# Fitting a minibinder to a halobacterial SWIM zinc finger protein

A surface that mixes hydrocarbon with polar groups poses a chemical dilemma: covering the hydrocarbon is favorable, but any polar group covered with it loses its water and may need a new partner. The site on this target, a SWIM zinc finger family protein from Halobacteria, was such a mixture, formed by a helix beside a strand and a short loop.

Target sequence: MSPSAHPIEQLEPTQRTLRRAQYEAFEFELVAQGILVRNASHANPEDHEYLVTIEDDLPHSCPCPADEHHRGACKHRVAVAIRTSVLEAARHAQRIRELQTSEVQATANPPSP

The starting design was a helical minibinder of 79 residues: NRLSKKDRFRLESLIREMDKISYEQFPKNRNEIIKILGNVFPDKVLERANRVLKIANEPDPRSKKSRKKLFRLIDEVDQ

Backbone model:
Amino acid sequence: MSPSAHPIEQLEPTQRTLRRAQYEAFEFELVAQGILVRNASHANPEDHEYLVTIEDDLPHSCPCPADEHHRGACKHRVAVAIRTSVLEAARHAQRIRELQTSEVQATANPPSP
Amino acid sequence: NRLSKKDRFRLESLIREMDKISYEQFPKNRNEIIKILGNVFPDKVLERANRVLKIANEPDPRSKKSRKKLFRLIDEVDQ
């Protein structure tokens, strides 16, 4: 069975979480560890900035309280998942960085014959 | 010049058509731009991807104003 088209189905969001992920003013920044998600809908967006990590092509974890305490993915993970282009851009950047790390290690410490 | 003629032509084509393509195709063009830039400039993949994403998050990202910012980015990276 090939992987399905919608990573959102694997996150099991409630309808409320899905609506919040769709309508709140999220901003995204790609970093080496994943995606920083900021919510500009809050009065202090910097107090609501969470690092979402990606595993198996999914937004896998988030340190926010909702993700820790509730079933189903938090709105930050869902916000990443429904914006497929952001998730794909983060995956591409991770792949490129992984290839660069491998090339540096190979040239610095070539394996013995 | 750090971009091949083929890569530059492809990037410009992707930007130039953004106001003509479907709502569903627009984010695919944006991601293709990110992919090309990241493959050619892997040491700057995060910086370049974030610049493209910032332009795409503007209120009217398909506008002439936003497309000009993308063209300017291409000019900057092709120096």
């Amino acid at each position: 069975m090939s992987p399905s088209a919608h990573p959102i189905e694997q996150l099991e969001p409630t309808q409320r979480t899905l609506r919040r992920a769709q309508y709140e003013a999220f901003e995204f920044e790609l970093v080496a560890q994943g995606i920083l998600v900021r919510n500009a809908s809050h009065a202090n967006p910097e107090d609501h900035e969470y690092l979402v990590t990606i595993e198996d092509d999914l937004p896998h974890s988030c340190p926010c309280p909702a993700d820790e305490h509730h079933r189903g993915a938090c709105k930050h993970r869902v916000a990443v998942a429904i914006r497929t282009s952001v998730l794909e851009a983060a995956r591409h950047a991770q792949r490129i960085r992984e290839l660069q790390t491998s090339e540096v290690q190979a040239t610095a410490n070539p394996p013995s014959p | 010049n750090r971009l091949s003629k083929k890569d530059r032509f492809r990037l410009e084509s992707l930007i130039r058509e953004m106001d003509k393509i479907s709502y569903e195709q627009f984010p695919k063009n944006r991601n293709e731009i990110i992919k090309i830039l990241g493959n050619v400039f892997p040491d700057k993949v995060l910086e370049r991807a974030n610049r493209v994403l910032k332009i795409a998050n503007e209120p009217d990202p398909r506008s002439k104003k936003s497309r000009k910012k993308l063209f300017r980015l291409i000019d900057e990276v092709d120096q």

Its helix 2 lay along the target helix from Ser85 to His92, while its helix 3 reached both that helix and the target strand around Leu30. In each round, a binder mutation was made in the template, meaning the best design so far, and judged against it. All structures and outcomes described here were predicted by computation, and none was checked by experiment.

## 1. Asn31Ala

Asn31Ala, in helix 2, gave a far better predicted binder and became the template. The asparagine had rested against target Ser85 and formed hydrogen bonds to its backbone and to target Glu88. Alanine simply sat against Glu88, while binder Pro27 and Arg30 settled onto target Thr84 and Ser85, respectively, and binder Pro42 lost its packing with target Gln100. The smaller side chain probably let this end of the helix seat more closely, which outweighed the lost bonds.

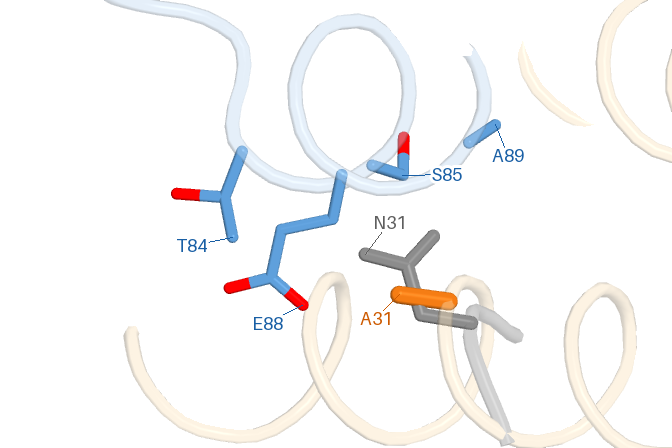
Asn31Ala, with the old side chain in gray, the new one in orange, and target Thr84, Ser85, Glu88 and Ala89 in blue. In every panel, a dashed line is a polar contact in that particular model; a bond that most other predictions lack is treated as absent in the text.

## 2. Lys35Tyr

With Lys35Tyr, also in helix 2, the design was a poorer predicted binder. Tyrosine lay against target His92 just as lysine had, but binder Arg30 lost its hydrogen bond to target Ser85. A flexible, positive side chain may have suited this spot, near the target's acidic Glu88, better than a rigid ring.

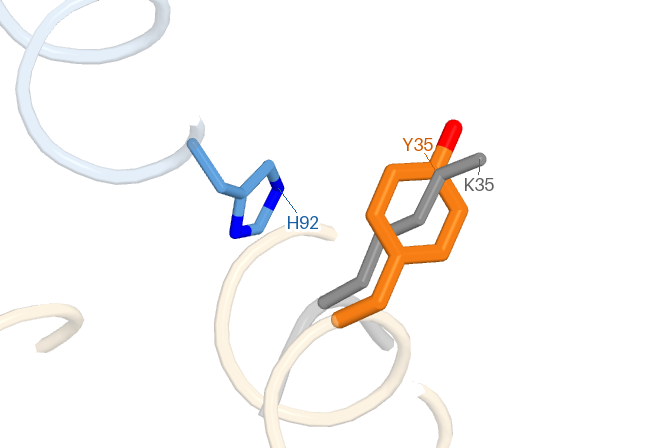
Lys35Tyr beside target His92.

## 3. Gly38Thr

Gly38Thr made a poorer predicted binder. The helix 2 glycine had only grazed target His92 and Ile96. Threonine added a hydrogen bond to His92, and the backbone of binder Pro42 gained one to target Gln100, so the contacts did not explain the decline. Perhaps a branched side chain fitted awkwardly between the helices.

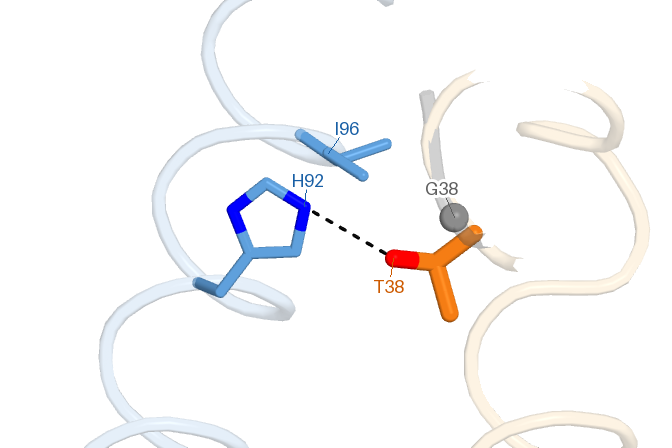
Gly38Thr with target His92 and Ile96.

## 4. Ala49Trp

A far poorer predicted binder resulted from Ala49Trp in helix 3. Alanine had made only glancing contact with target Leu30, and with tryptophan the binder could not be placed reliably on the target. The large indole ring probably had no room. A residue that makes little contact may still need to be small.

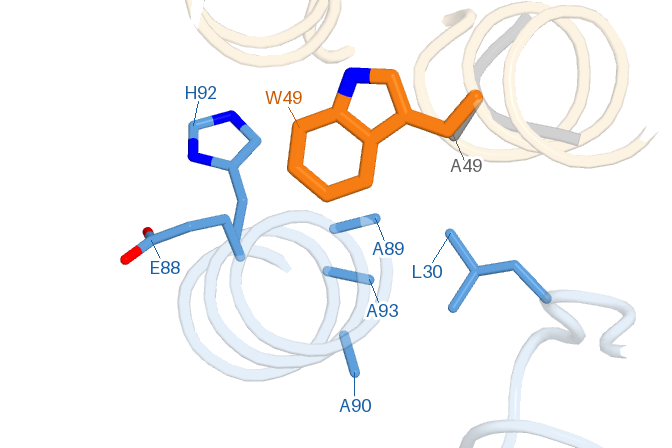
Ala49Trp among target Leu30, Glu88, Ala89, Ala90, His92 and Ala93.

## 5. Asp43Pro

Asp43Pro, in the loop between helices 2 and 3, yielded a much poorer predicted binder. Aspartate had merely brushed target Gln100, yet the variant had no dependable bound arrangement. So slight a contact could hardly account for this. Proline restricts the backbone and lacks an amide hydrogen, so it may have distorted the turn that positioned both helices.

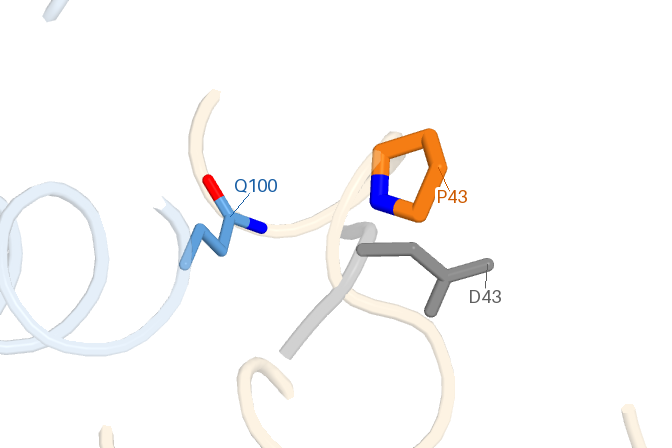
Asp43Pro near target Gln100.

## 6. Asn50Trp

The Asn50Trp variant was a far poorer predicted binder. From helix 3, asparagine had nestled against target Glu29 and Leu30 and hydrogen-bonded to the Leu30 backbone. With tryptophan, no convincing complex emerged. Exposed backbone groups on a strand favor a precisely placed polar partner, which the bulky ring probably could not supply.

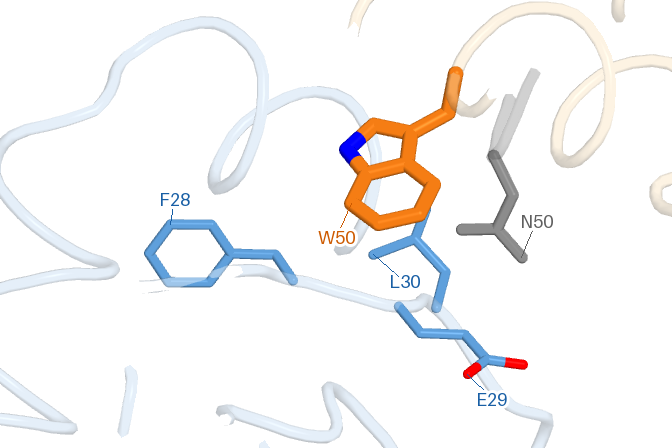
Asn50Trp laid onto the template's pose, with target Phe28, Glu29 and Leu30.

## 7. Asn50Lys

Asn50Lys also produced a far poorer predicted binder. The asparagine's contacts with the strand again gave way to an uncertain placement, although lysine might have been expected to pair with target Glu29. Together, the two substitutions suggested that the short amide and its bond to the target backbone mattered more than added surface or complementary charge.

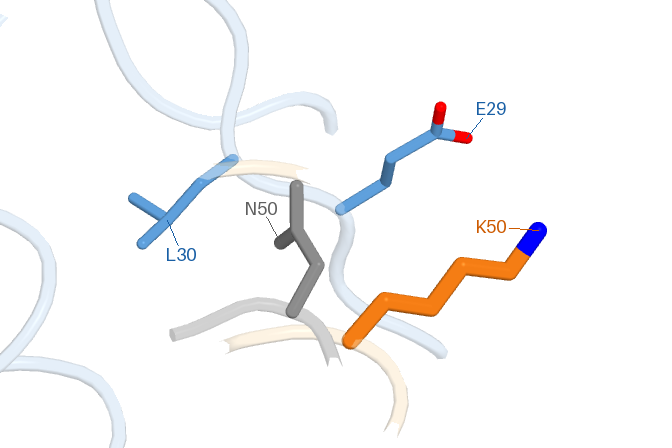
Asn50Lys beside target Glu29 and Leu30.

## 8. Lys28Leu

Lys28Leu left predicted binding about the same and was not carried forward. Either side chain at this helix 2 position only skimmed target Thr84. Binder Pro27 gained contact with target Ser85, as did binder Pro42 with target Gln100, while binder Arg30 lost its hydrogen bond to Ser85. These shifts apparently canceled or mattered little.

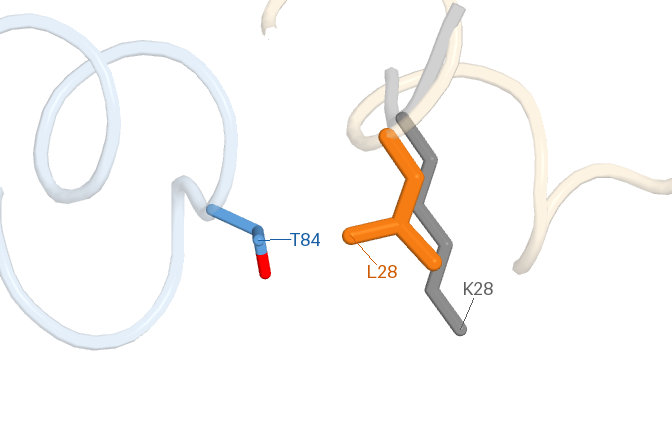
Lys28Leu near target Thr84.

## 9. Leu53Gly

Leu53Gly turned the template into a far poorer predicted binder. This helix 3 leucine had bridged Leu30 on the target strand and Ser85 and Val86 on the target helix, and without it the binder's position became uncertain. Glycine probably left a hydrophobic gap, and its flexibility may also have weakened helix 3.

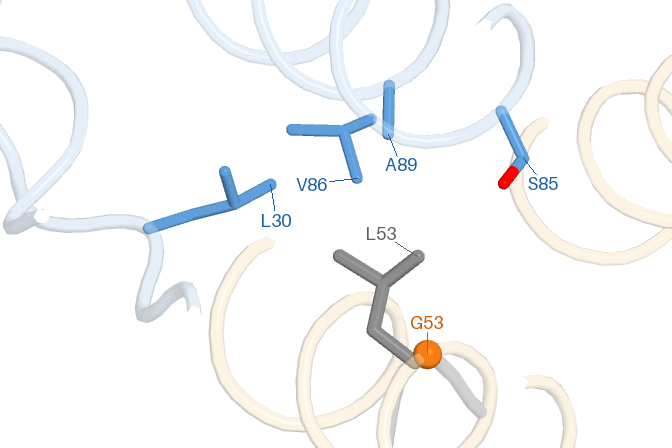
Leu53Gly laid onto the template's pose, with target Leu30, Ser85, Val86 and Ala89.

## 10. Asn39Ile

After Asn39Ile, in helix 2, the design was a much poorer predicted binder. Asparagine had formed a hydrogen bond with target His92, whereas isoleucine scarcely reached target Ile96. Binder Arg30 also stopped packing against target Ser85. The mutation seemed to deprive the histidine of a polar partner while burying little hydrocarbon in return.

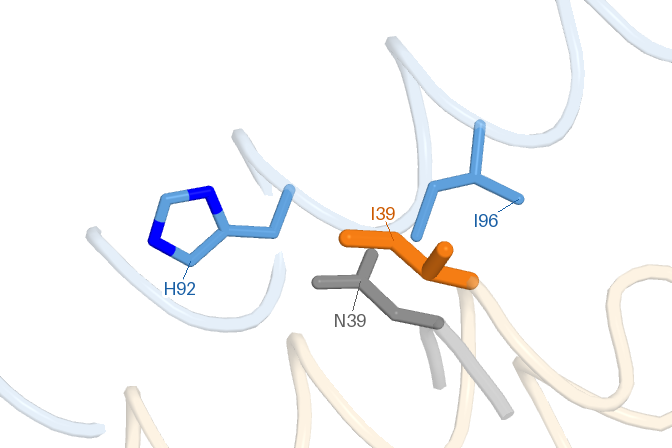
Asn39Ile with target His92 and Ile96.

## 11. Ala31His

Ala31His gave a poorer predicted binder, so alanine stayed. Histidine still leaned on target Glu88, but binder Pro27 lost the contact with target Thr84 that had appeared in round 1. Alanine had now outperformed both asparagine and histidine, supporting the idea that a small residue here let its neighbors approach the target.

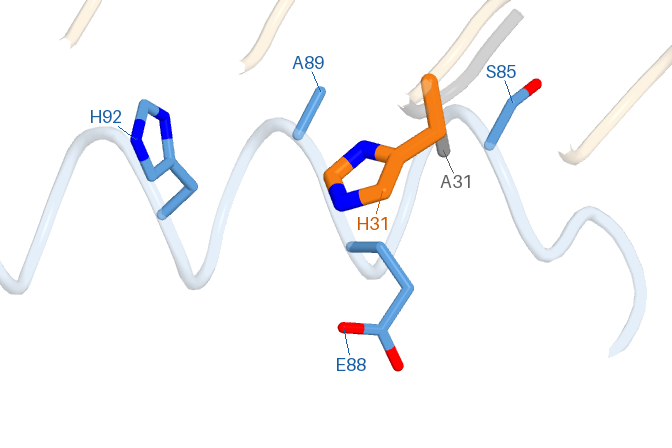
Ala31His among target Ser85, Glu88, Ala89 and His92.

## 12. Arg30Ile

Arg30Ile, in helix 2, made a better predicted binder and joined Ala31 in the template. Arginine had both packed against target Ser85 and hydrogen-bonded to it. Isoleucine kept only the packing, and binder Pro27 came to rest on Ser85 too. A compact nonpolar side chain may have fitted more cheaply than arginine, which gives up considerable freedom when held in place.

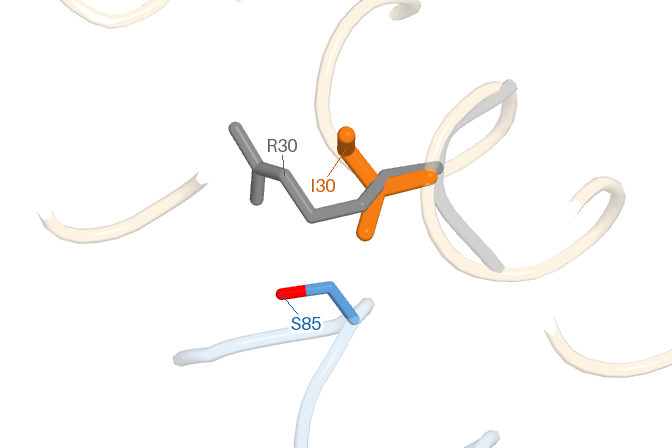
Arg30Ile beside target Ser85.

## 13. Lys68Glu

The charge reversal Lys68Glu gave neither a better nor a poorer predicted binder, and the template was unchanged. Neither residue at this helix 4 position made lasting contact with the target, which was presumably too distant for the charge to matter.

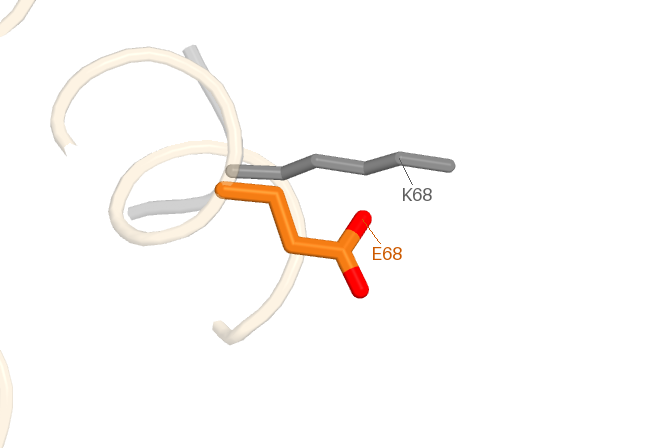
Lys68Glu, with no target residue close enough to be drawn.

## 14. Gly38Thr

Gly38Thr, repeated on the template containing Ile30, again gave a poorer predicted binder. Threonine replaced glycine's faint contacts with target His92 and Ile96 by a hydrogen bond to His92, but the backbone of binder Lys35 lost its own bond to that histidine. The result on both templates suggested that the space left by glycine was worth more than threonine's bond.

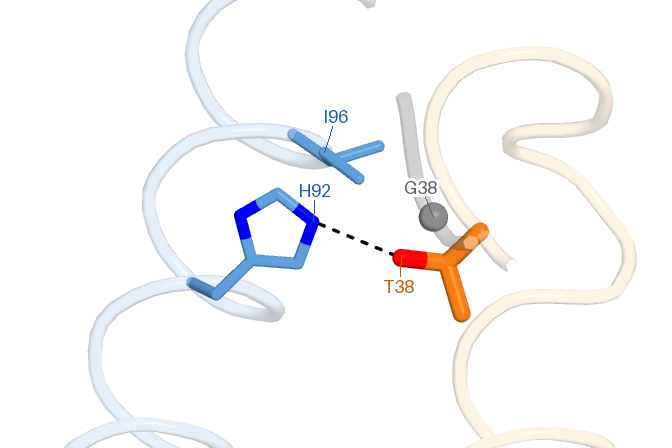
Gly38Thr alongside target His92 and Ile96.

## 15. Asn39Met

A poorer predicted binder came from Asn39Met. The hydrogen bond to target His92 disappeared, leaving methionine in marginal contact with His92 and Ile96, and binder Lys35 lost a salt bridge to target Glu88. Since this flexible side chain fell short as branched isoleucine had, the missing polar group was a likely common cause.

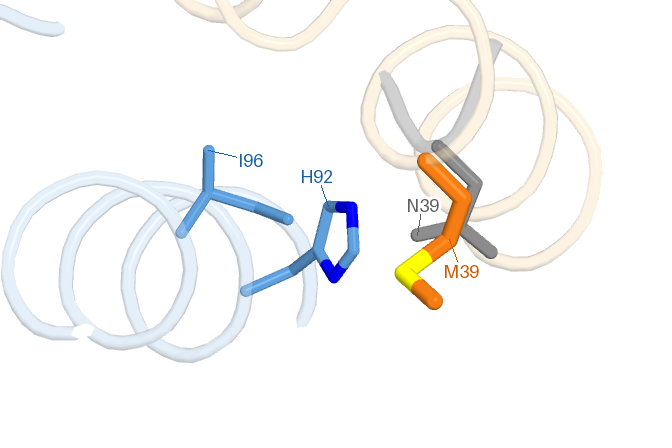
Asn39Met with target His92 and Ile96.

## 16. Arg48Ile

Arg48Ile made no appreciable difference to predicted binding and was not kept. Although the position belonged to helix 3, neither arginine nor isoleucine engaged the target consistently, so the new hydrophobic side chain probably had no target surface to cover.

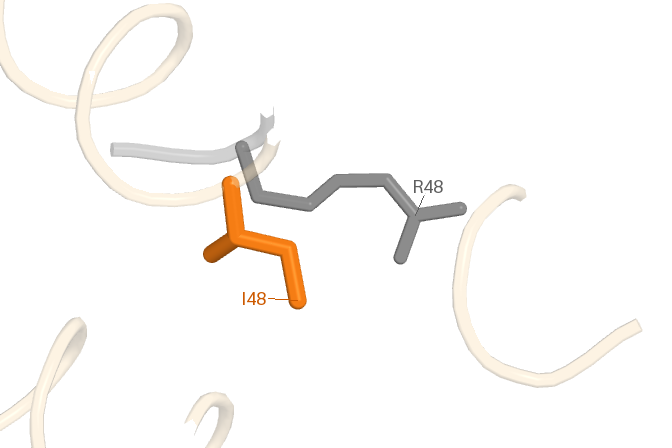
Arg48Ile, with no target residue near enough to be shown.

## 17. Asn39Asp

The Asn39Asp variant was about as good a predicted binder as the template, which retained asparagine. Aspartate preserved the hydrogen bond to target His92, although the salt bridge between binder Lys35 and target Glu88 was lost. Methionine had lost that bridge too, so the comparison pointed to a short, polar partner for His92 as the important feature.

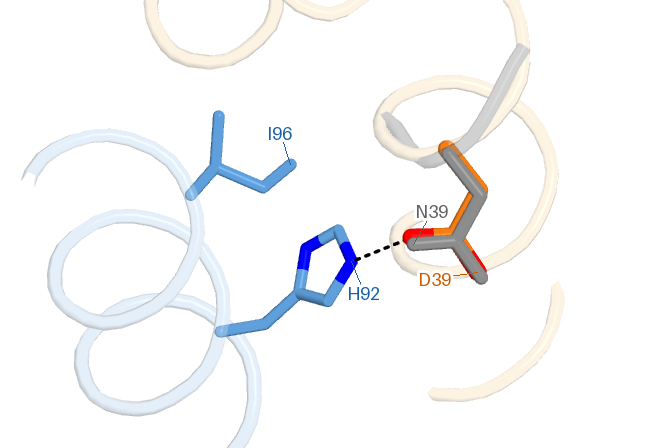
Asn39Asp near target His92 and Ile96.

## 18. Asn57Gln

Asn57Gln, in helix 3, produced a comparable predicted binder and was not adopted. Asparagine had only just reached target Phe26, while the longer glutamine formed a hydrogen bond to the backbone of target Phe28. At the rim of an interface, such a bond may do little more than replace one to water.

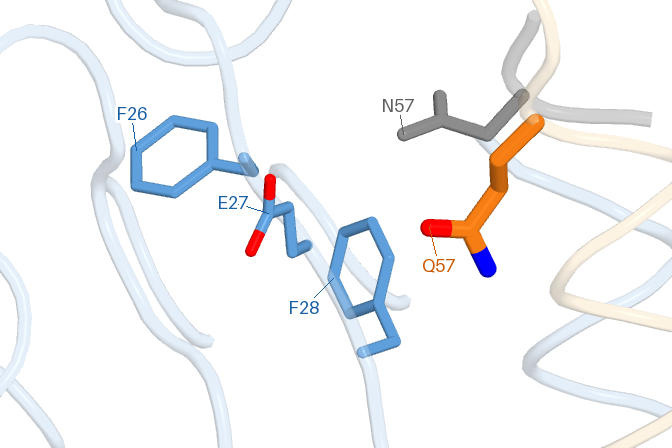
Asn57Gln beside target Phe26, Glu27 and Phe28.

## 19. Leu46Val

With Leu46Val, predicted binding stayed roughly level, and the template kept leucine. That helix 3 leucine had touched target Leu30, Val31, Ala32 and Arg97. Valine held on to Leu30 and Val31 only, and binder Leu53 lost its contact with target Leu30. The remaining hydrophobic packing was apparently sufficient.

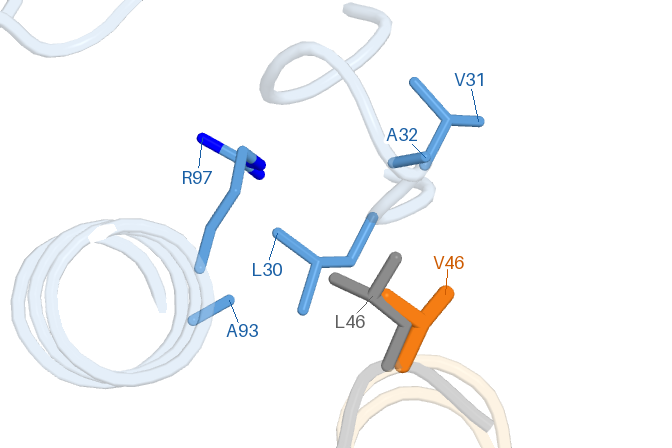
Leu46Val among target Leu30, Val31, Ala32, Ala93 and Arg97.

## What the target wants from a binder

The best design was the template from round 12, which carried Arg30Ile/Asn31Ala. It was a far better predicted binder than the starting design, and its interface was modeled with confidence.

Final sequence: NRLSKKDRFRLESLIREMDKISYEQFPKNIAEIIKILGNVFPDKVLERANRVLKIANEPDPRSKKSRKKLFRLIDEVDQ

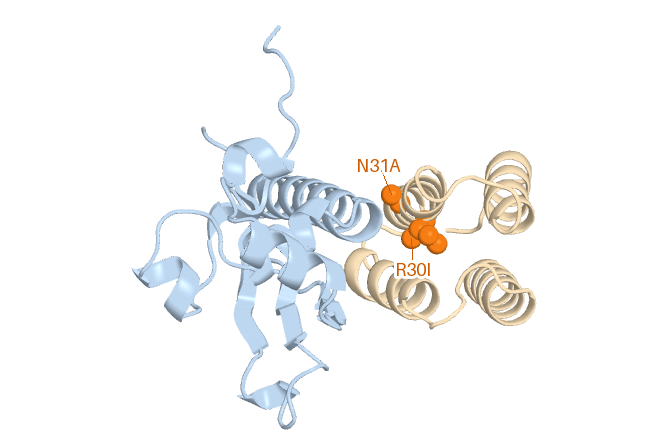
The whole final complex, with the target in pale blue, the binder in pale orange, and the side chains that differ from the start as orange spheres.

Along the target helix, the predictions favored close fit over additional hydrogen bonds. That meant a compact nonpolar residue at binder position 30 against target Ser85, alanine at 31 against target Glu88, and glycine rather than threonine at 38. Target His92 was best served by a short hydrogen-bonding residue, asparagine or aspartate, at binder position 39, and by lysine rather than tyrosine at 35.

Toward the target strand, the predictions favored binder Asn50 as a partner for the backbone of target Leu30, a small residue at 49, and leucine at 53 to span strand and helix. Binder position 46 accepted either leucine or valine. Binder Pro27, Ile34 and Val45 added packing along the target helix but were never varied, so their preferences remained unknown.

The changes to avoid, according to the predictions, were bulk at binder positions 31 and 49, long or large residues at 50, nonpolar residues at 39, loss of the side chain at 53, and proline at loop position 43.